The target was the phosphocarrier protein HPr from Lachnospiraceae.

Target sequence: MVEGVARISNPTGLHARSASQFTHFTNKFKCKIHLVQDDVISNAKSILNVLVLGLEQGMDVTVRVDGPNEKNVLKEVINYIETLED

Starting minibinder sequence: QLLSKEEQIKLLQRILRQLDEYMEVMEEEDIPITAGEIESFIDFLERKFGKNSRTVKEFRRFFRRNKVLTRRDLRRFKEILREGIREIRRS

In silico complex, binder last:
Amino acid sequence: MVEGVARISNPTGLHARSASQFTHFTNKFKCKIHLVQDDVISNAKSILNVLVLGLEQGMDVTVRVDGPNEKNVLKEVINYIETLED
Amino acid sequence: QLLSKEEQIKLLQRILRQLDEYMEVMEEEDIPITAGEIESFIDFLERKFGKNSRTVKEFRRFFRRNKVLTRRDLRRFKEILREGIREIRRS
């Protein structure tokens, strides 16, 4: 298991459309992927769990990855979040 | 730590808005939400609203057992959110 921090920089953050696109992206990996904020652990492959976090511009979120190729997957997920476009 | 009534309303309103937007973009075939994920969501609400919350009880009543959610189930999900907001405002 590995962890890293991602910063939300796009104006709308991870909501409806971007959250849906994010879960399609994360579902490509075999790893377990979680988003952690304020002691809330959310399954990054579940649209409902991602929406509950309410991730907005300027927030930091911890990405937790556990599984095959976890170090590279962590880097890809962090990069995805940090390069989100509206 | 339990949310205040105002915080509970804000949380439900946020989830409702995001779910509305998600349902506008989702295809009929794209319902990736399972009963296990719903159970996780309900457990989250219980931690924030309390064991005796009517909203939590209503979610547990309608979303029991392992099933994949349909659009009809998501519409019911939203209805429970709306009723939760109204109930908290009345209390």

Every structure and every statement about binding here came from a computer prediction of the interface, and nothing was measured.

## Position 11

We begin in the binder's first helix, with Leu11 to Phe. This mutant was predicted to gain a great deal of affinity for the target. The leucine had only grazed the target's Val52, whereas the larger aromatic ring settled against it, probably covering that hydrophobic side chain more fully. Nearby, the binder's Arg14, already hydrogen bonded to the backbone of target Val52, now reached the backbone of Leu51 too. Binder Ile33 lost contact with target Leu48, but the mutant became the working design.

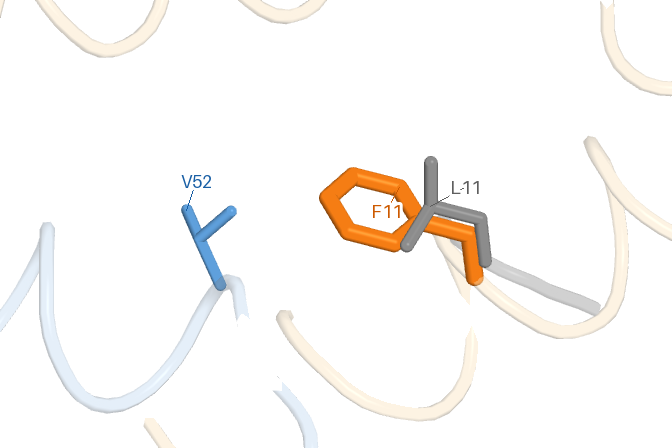
Leu11 to Phe beside the target's Val52, with the old side chain in gray, the new one in orange and target residues in blue. These views use one predicted model apiece and draw its polar contacts as dashes; some don't hold up in repeat predictions, and the text doesn't count them.

## Position 48

Next came Lys48 to Met, in the binder's second helix. Judged against the working design, its predicted hold on the target was far looser. Neither side chain made a steady target contact, so local contacts did not explain this. The binder shifted, however, and although its Ser40 gained a hydrogen bond to target Asn49, its Arg14 let go of the target backbone. Lys48 stayed.

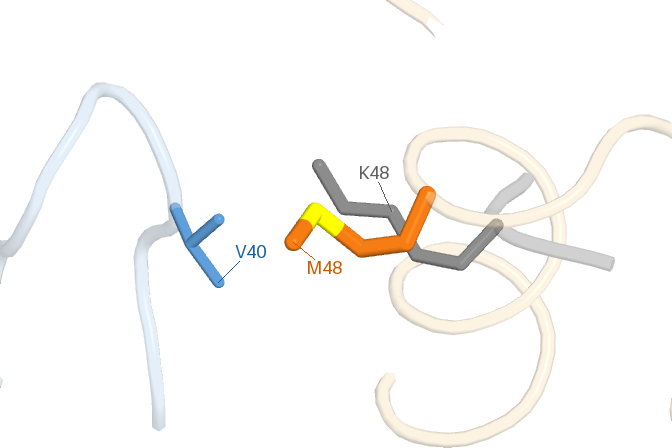
Lys48 to Met, shown with the target's Val40.

## Positions 74 and 81

When the binder took on Leu74 to Met and Leu81 to Ala, the result was a large predicted loss of binding. These fourth-helix positions had no steady contact with the target before or after. Yet the pose moved, binder Arg14 lost its backbone hydrogen bonds, and binder Tyr22 traded target Ser20 for Ala16. The pair may have disturbed the binder's own packing, though neither mutation could be blamed alone. Both were dropped.

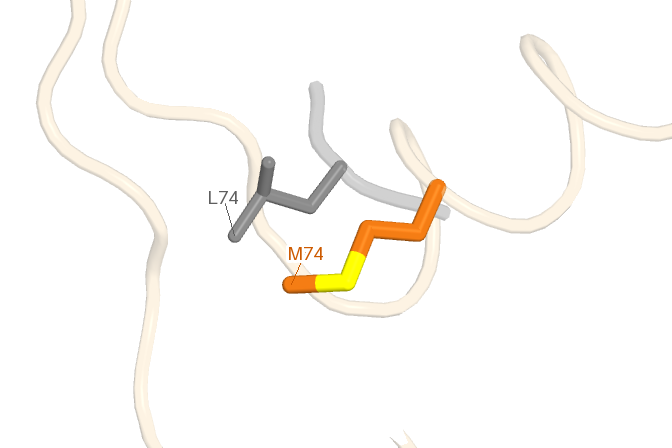
Leu74 to Met, with no target residue near enough to be drawn.

## Position 18

Back in the first helix, the Gln18 to Lys mutant was predicted to lose much of its affinity. The glutamine had rested against the target's Leu51. The lysine instead hydrogen bonded to the backbone of target Thr12, Leu14 and Leu55 and lay against Gly54. The binder moved, and its Arg14 left target Leu51 and Val52 for Gly54, Glu56 and Met59. Backbone carbonyls attract a positive charge, so the lysine may have drawn the helix out of place. Gln18 was kept.

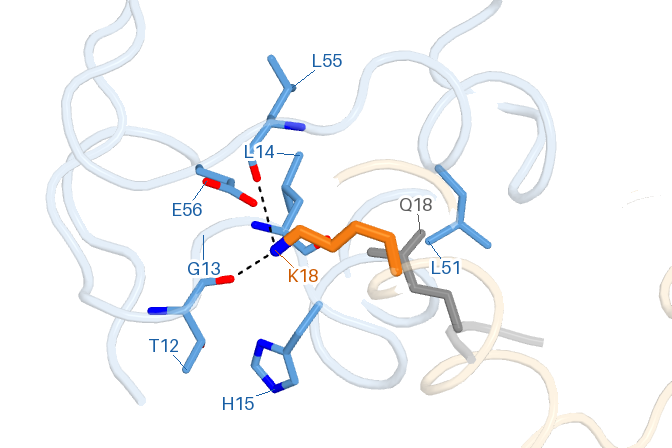
Gln18 to Lys among the target's Thr12, Gly13, Leu14, His15, Leu51, Leu55 and Glu56.

## Positions 44 and 54

This mutant paired Phe44 to Leu in the second helix with Arg54 to Ile in the third. Its modelled grip was looser than the working design's. The phenylalanine had spanned the target's Val40 and Val52, while the leucine reached only Val40. Binder position 54 had no steady target contact either way, and Arg14 lost its bond to target Leu51. A smaller side chain may have suited the valines less well, but the mutations were not separated, and neither was retained.

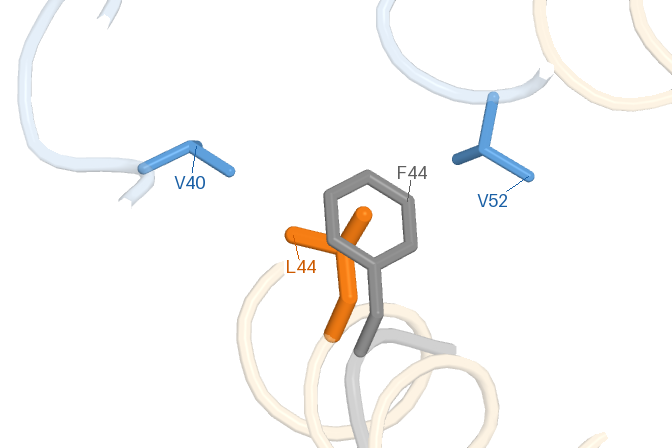
Phe44 to Leu, with the target's Val40 and Val52.

## Positions 48 and 66

Giving the binder Lys48 to Met along with Asn66 to His, in a loop, led to a large loss of computed binding. Neither position engaged the target steadily, before or after. This time binder Arg14 kept its bonds, while Tyr22 again exchanged target Ser20 for Ala16. The contacts offered no clear explanation, although the result echoed that of Met48 alone. The working design stood.

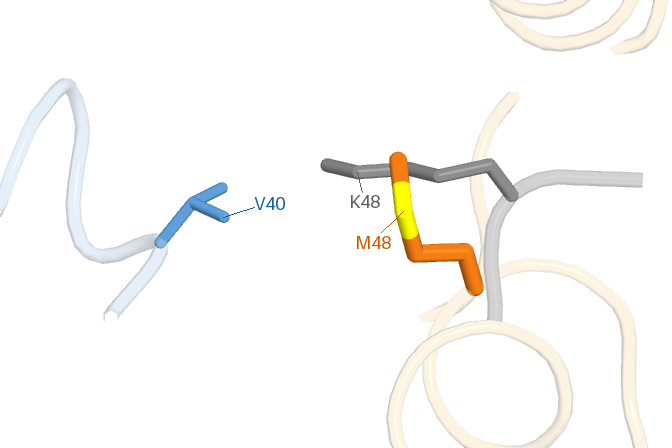
Lys48 to Met near the target's Val40.

## Positions 40 and 87

The mutant carrying Ser40 to Ala and Glu87 to Ala was predicted to gain affinity. In the binder's second helix, serine and alanine alike just brushed the target's Asn49, and position 87, in the fourth helix, made no steady target contact. So the contacts did not account for the gain. Alanine favors helices and may have steadied the fold, but that is an inference, and the credit belonged to the pair. Both mutations joined Phe11 in the working design.

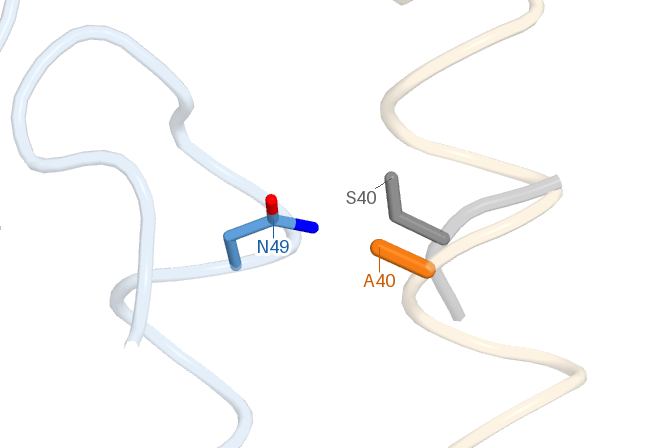
Ser40 to Ala beside the target's Asn49.

## Position 14

With Arg14 to Thr, the binder's predicted hold was much weaker than that of the updated working design. The long arginine had donated hydrogen bonds to the backbone of target Leu51 and Val52, while the short threonine made no steady contact, presumably for lack of reach. Other links present in the working design also vanished: binder Asp30's hydrogen bond to target His24, and binder Lys48's salt bridge with target Asp39. The arginine stayed.

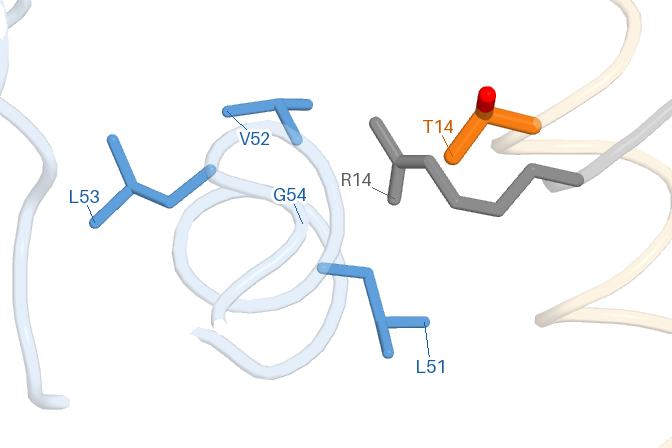
Arg14 to Thr, with the target's Leu51, Val52, Leu53 and Gly54.

## Position 18 revisited

Putting Gln18 to Lys into the current working design brought a large predicted loss of binding. Once more the lysine abandoned the target's Leu51, bonding to the backbone of Leu14 and touching Gly54. In the shifted pose, binder Arg17 formed a salt bridge with target Glu56, but binder Arg14 lost its backbone bonds and Ile15 came off target Leu51. The new polar contacts apparently could not replace the old arrangement, and the mutation was set aside.

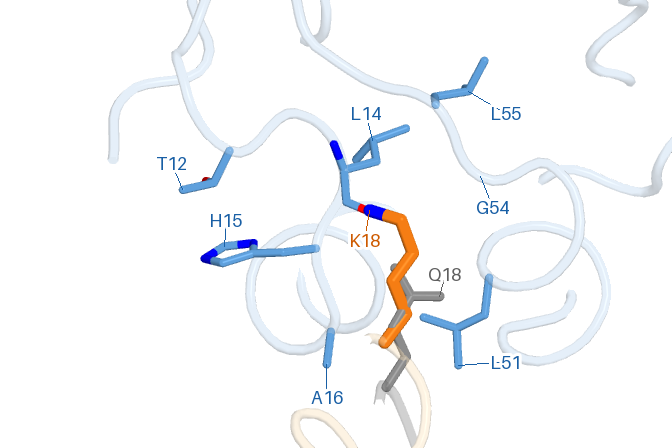
Gln18 to Lys, surrounded by the target's Thr12, Leu14, His15, Ala16, Leu51, Gly54 and Leu55.

## Positions 44 and 85

A mutant combining Phe44 to Leu with Ile85 to Val was expected to bind far more weakly. Here the leucine kept the phenylalanine's contacts with both target Val40 and Val52, so losing Val52 could not be a general explanation for Leu44. Position 85, in the binder's fourth helix, had no steady target contact, and binder Ile15 slipped off target Leu51. The two smaller side chains may have loosened the packing, but their shares were unknown. Neither was kept.

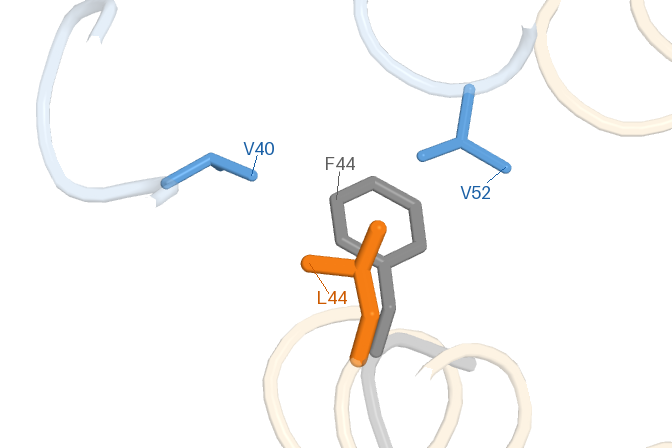
Phe44 to Leu facing the target's Val40 and Val52.

## Position 19

Compared with the working design, the Leu19 to Val mutant had a far looser predicted grip. This first-helix leucine had made only glancing contact with the target's Leu51, and valine made no steady contact. The pose shifted, taking binder Arg14 off the target backbone and moving Ile15 from target Leu51 to Val52. Valine is shorter and less comfortable in a helix, so it may have supported this stretch poorly. Leu19 remained.

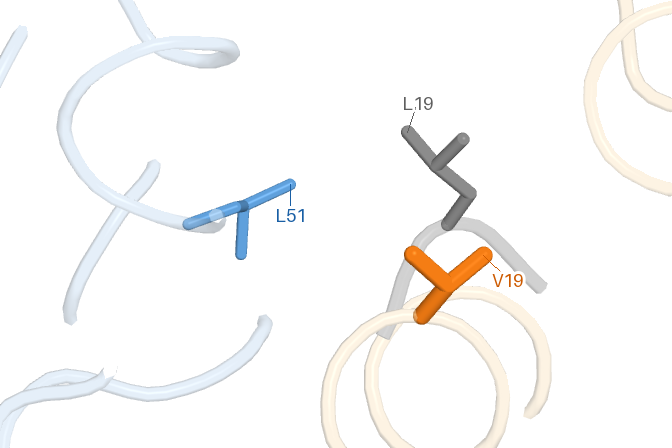
Leu19 to Val near the target's Leu51.

## Positions 18 and 19

When Gln18 to Lys and Leu19 to Val were made together, predicted binding fell sharply. Both original residues had lain by the target's Leu51, the glutamine more closely. The mutant could not be placed reliably on the target, so its contacts were unknown. Each mutation had already shifted the pose alone, and the pair was discarded.

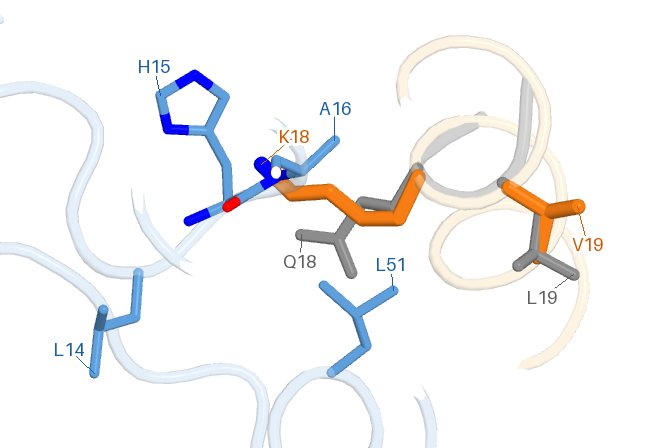
Gln18 to Lys and Leu19 to Val, laid onto the earlier design's pose, with the target's Leu14, His15, Ala16 and Leu51.

## Positions 18 and 37

The mutant with Gln18 to Val and Glu37 to His was predicted to give up much of its affinity. The valine kept contact with target Leu51 and added Val52. In the second helix, the glutamate had hydrogen bonded to target Ser46, with a backbone hydrogen bond to Asn49 besides. Histidine stayed against Ser46 and made a backbone bond there, but lost the Asn49 link, and binder Arg14 and Ile15 both left target Leu51. A carboxylate may suit the serine better, though either mutation could have been responsible. Neither went forward.

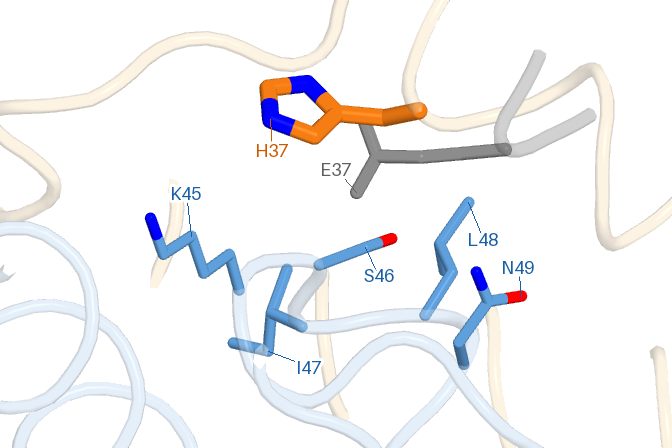
Glu37 to His, with the target's Lys45, Ser46, Ile47, Leu48 and Asn49.

## Positions 15 and 22

With Ile15 to Val and Tyr22 to Thr, both in the first helix, the modelled hold was far looser than the working design's. The isoleucine had leaned on target Leu51, and the tyrosine had covered target Ser20 and Ile47. No trustworthy pose emerged for the mutant. Shrinking both side chains plausibly removed too much contact surface, and the originals were kept.

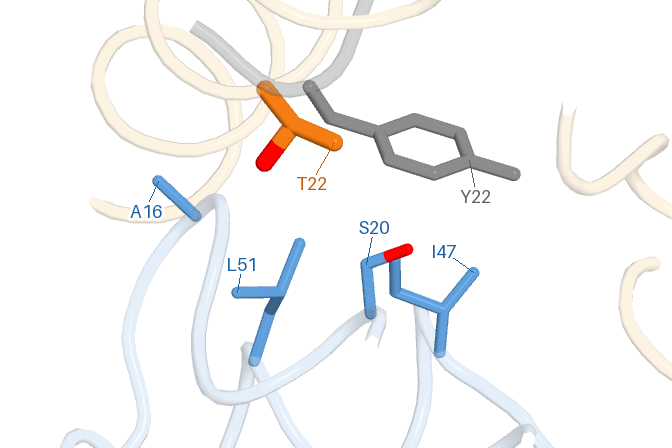
Tyr22 to Thr, with the target's Ala16, Ser20, Ile47 and Leu51.

## Position 33

Changing Ile33 to Val, in the loop after the binder's first helix, produced a large loss of predicted binding. The isoleucine had sat against the target's Ile47, whereas the valine met Leu48 instead. Binder Arg14 lost its backbone bonds, and Ile15 lost target Leu51. A single methylene group thus seemed to matter for how the binder was seated, and Ile33 stayed.

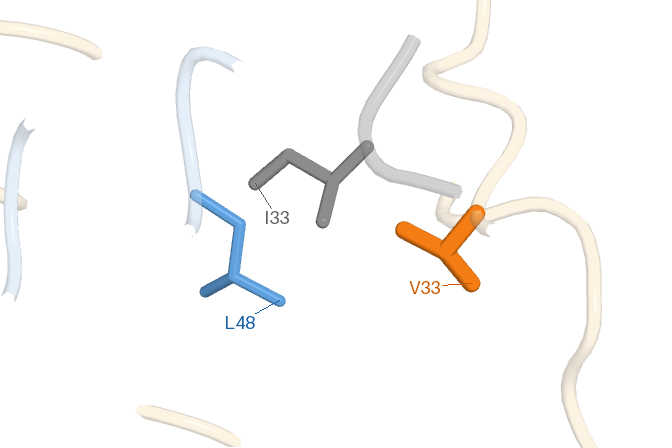
Ile33 to Val beside the target's Leu48, with the old binder laid onto the new pose.

## Positions 18 and 30

The mutant pairing Gln18 to Lys with Asp30 to Gly was computed to lose affinity heavily. The glutamine had contacted target Leu51, and the loop aspartate had hydrogen bonded to target His24. Glycine has no side chain for that bond, but the mutant's placement was too uncertain to read contacts from. Since Lys18 alone had brought large predicted losses, this said little about Gly30. Both were left behind.

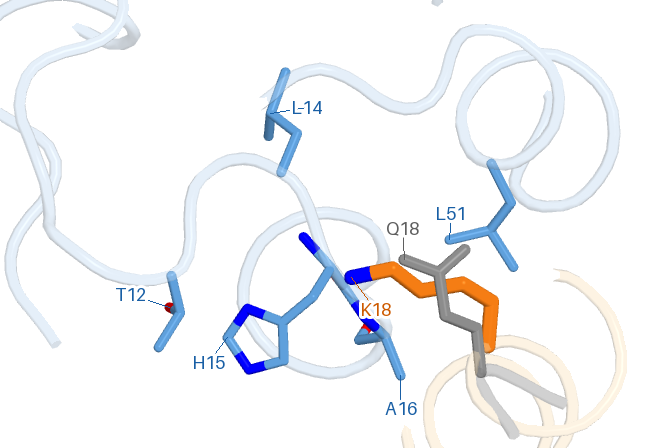
Gln18 to Lys, laid onto the earlier design's pose, with the target's Thr12, Leu14, His15, Ala16 and Leu51.

## Position 21

Set against the working design, the Glu21 to Trp mutant had a much looser predicted hold. The first-helix glutamate had only skimmed target His15 and Ala16, while the tryptophan pressed against target Ala16 and Arg17. Meanwhile, binder Asp30 lost its bond to target His24, and binder Glu37 its backbone bond to target Asn49. The bulky ring may have won local contact at the expense of the wider fit. Glu21 was retained.

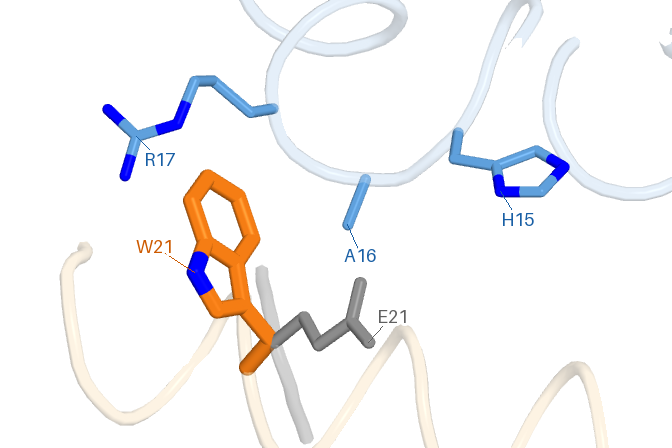
Glu21 to Trp, with the target's His15, Ala16 and Arg17.

## Position 38

When the binder took on Ile38 to Phe, in its second helix, the result was a predicted loss of binding. The isoleucine had lightly touched target Leu48, and the phenylalanine lay against both Leu48 and Asn49. But the pose moved, and binder Arg14 gave up its backbone bonds for contact with target Gly54. The ring may have been too large for the existing fit, and it was not adopted.

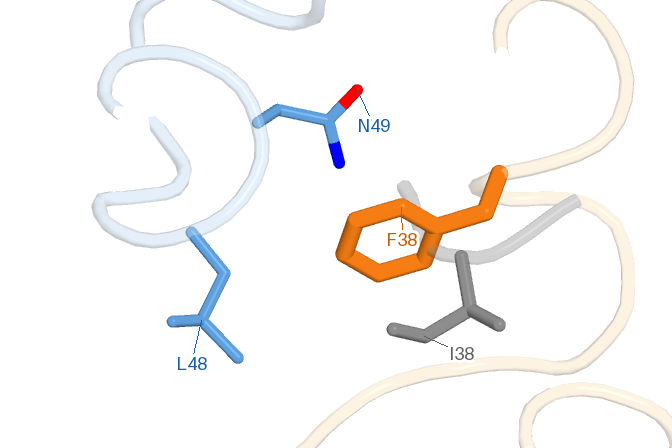
Ile38 to Phe by the target's Leu48 and Asn49, with the old binder laid onto the new pose.

## The design and its target

The best design overall carried Leu11 to Phe, Ser40 to Ala and Glu87 to Ala. It had a confidently modelled interface and was predicted to bind far better than the starting design.

Final sequence: QLLSKEEQIKFLQRILRQLDEYMEVMEEEDIPITAGEIEAFIDFLERKFGKNSRTVKEFRRFFRRNKVLTRRDLRRFKEILREGIRAIRRS

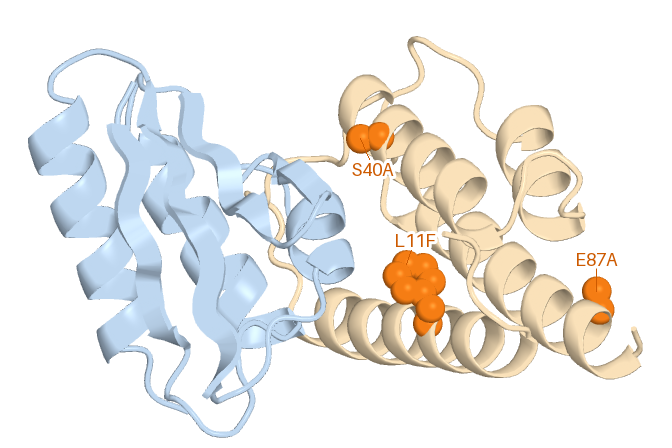
The whole final complex, with the target in pale blue, the binder in pale orange and the side chains that differ from the start as orange spheres.

So what did this target want? The predictions favored hydrophobic cover for its Ile47, Leu48, Leu51 and Val52. On the binder, that meant aromatic rings at Phe11, Tyr22, Phe41, Phe44 and Phe77, with isoleucines at 15 and 33. Of these, only positions 11 and 33 were tested alone.

They also favored a long hydrogen bond donor, binder Arg14, reaching the backbone of target Leu51 and Val52, with neutral Gln18 alongside. Around these, binder Glu37 met target Ser46, binder Asp30 met target His24, and binder Lys48 met target Asp39. Alanines at binder positions 40 and 87 were favored as a pair.

The predictions argued against lysine at binder position 18, methionine at 48, shorter side chains at 14, 19 and 33, and bulky rings at 21 and 38. Above all, they favored keeping the binder's seat around the target's Leu51 and Val52, since new contacts that came with a shifted pose never improved the modelled binding.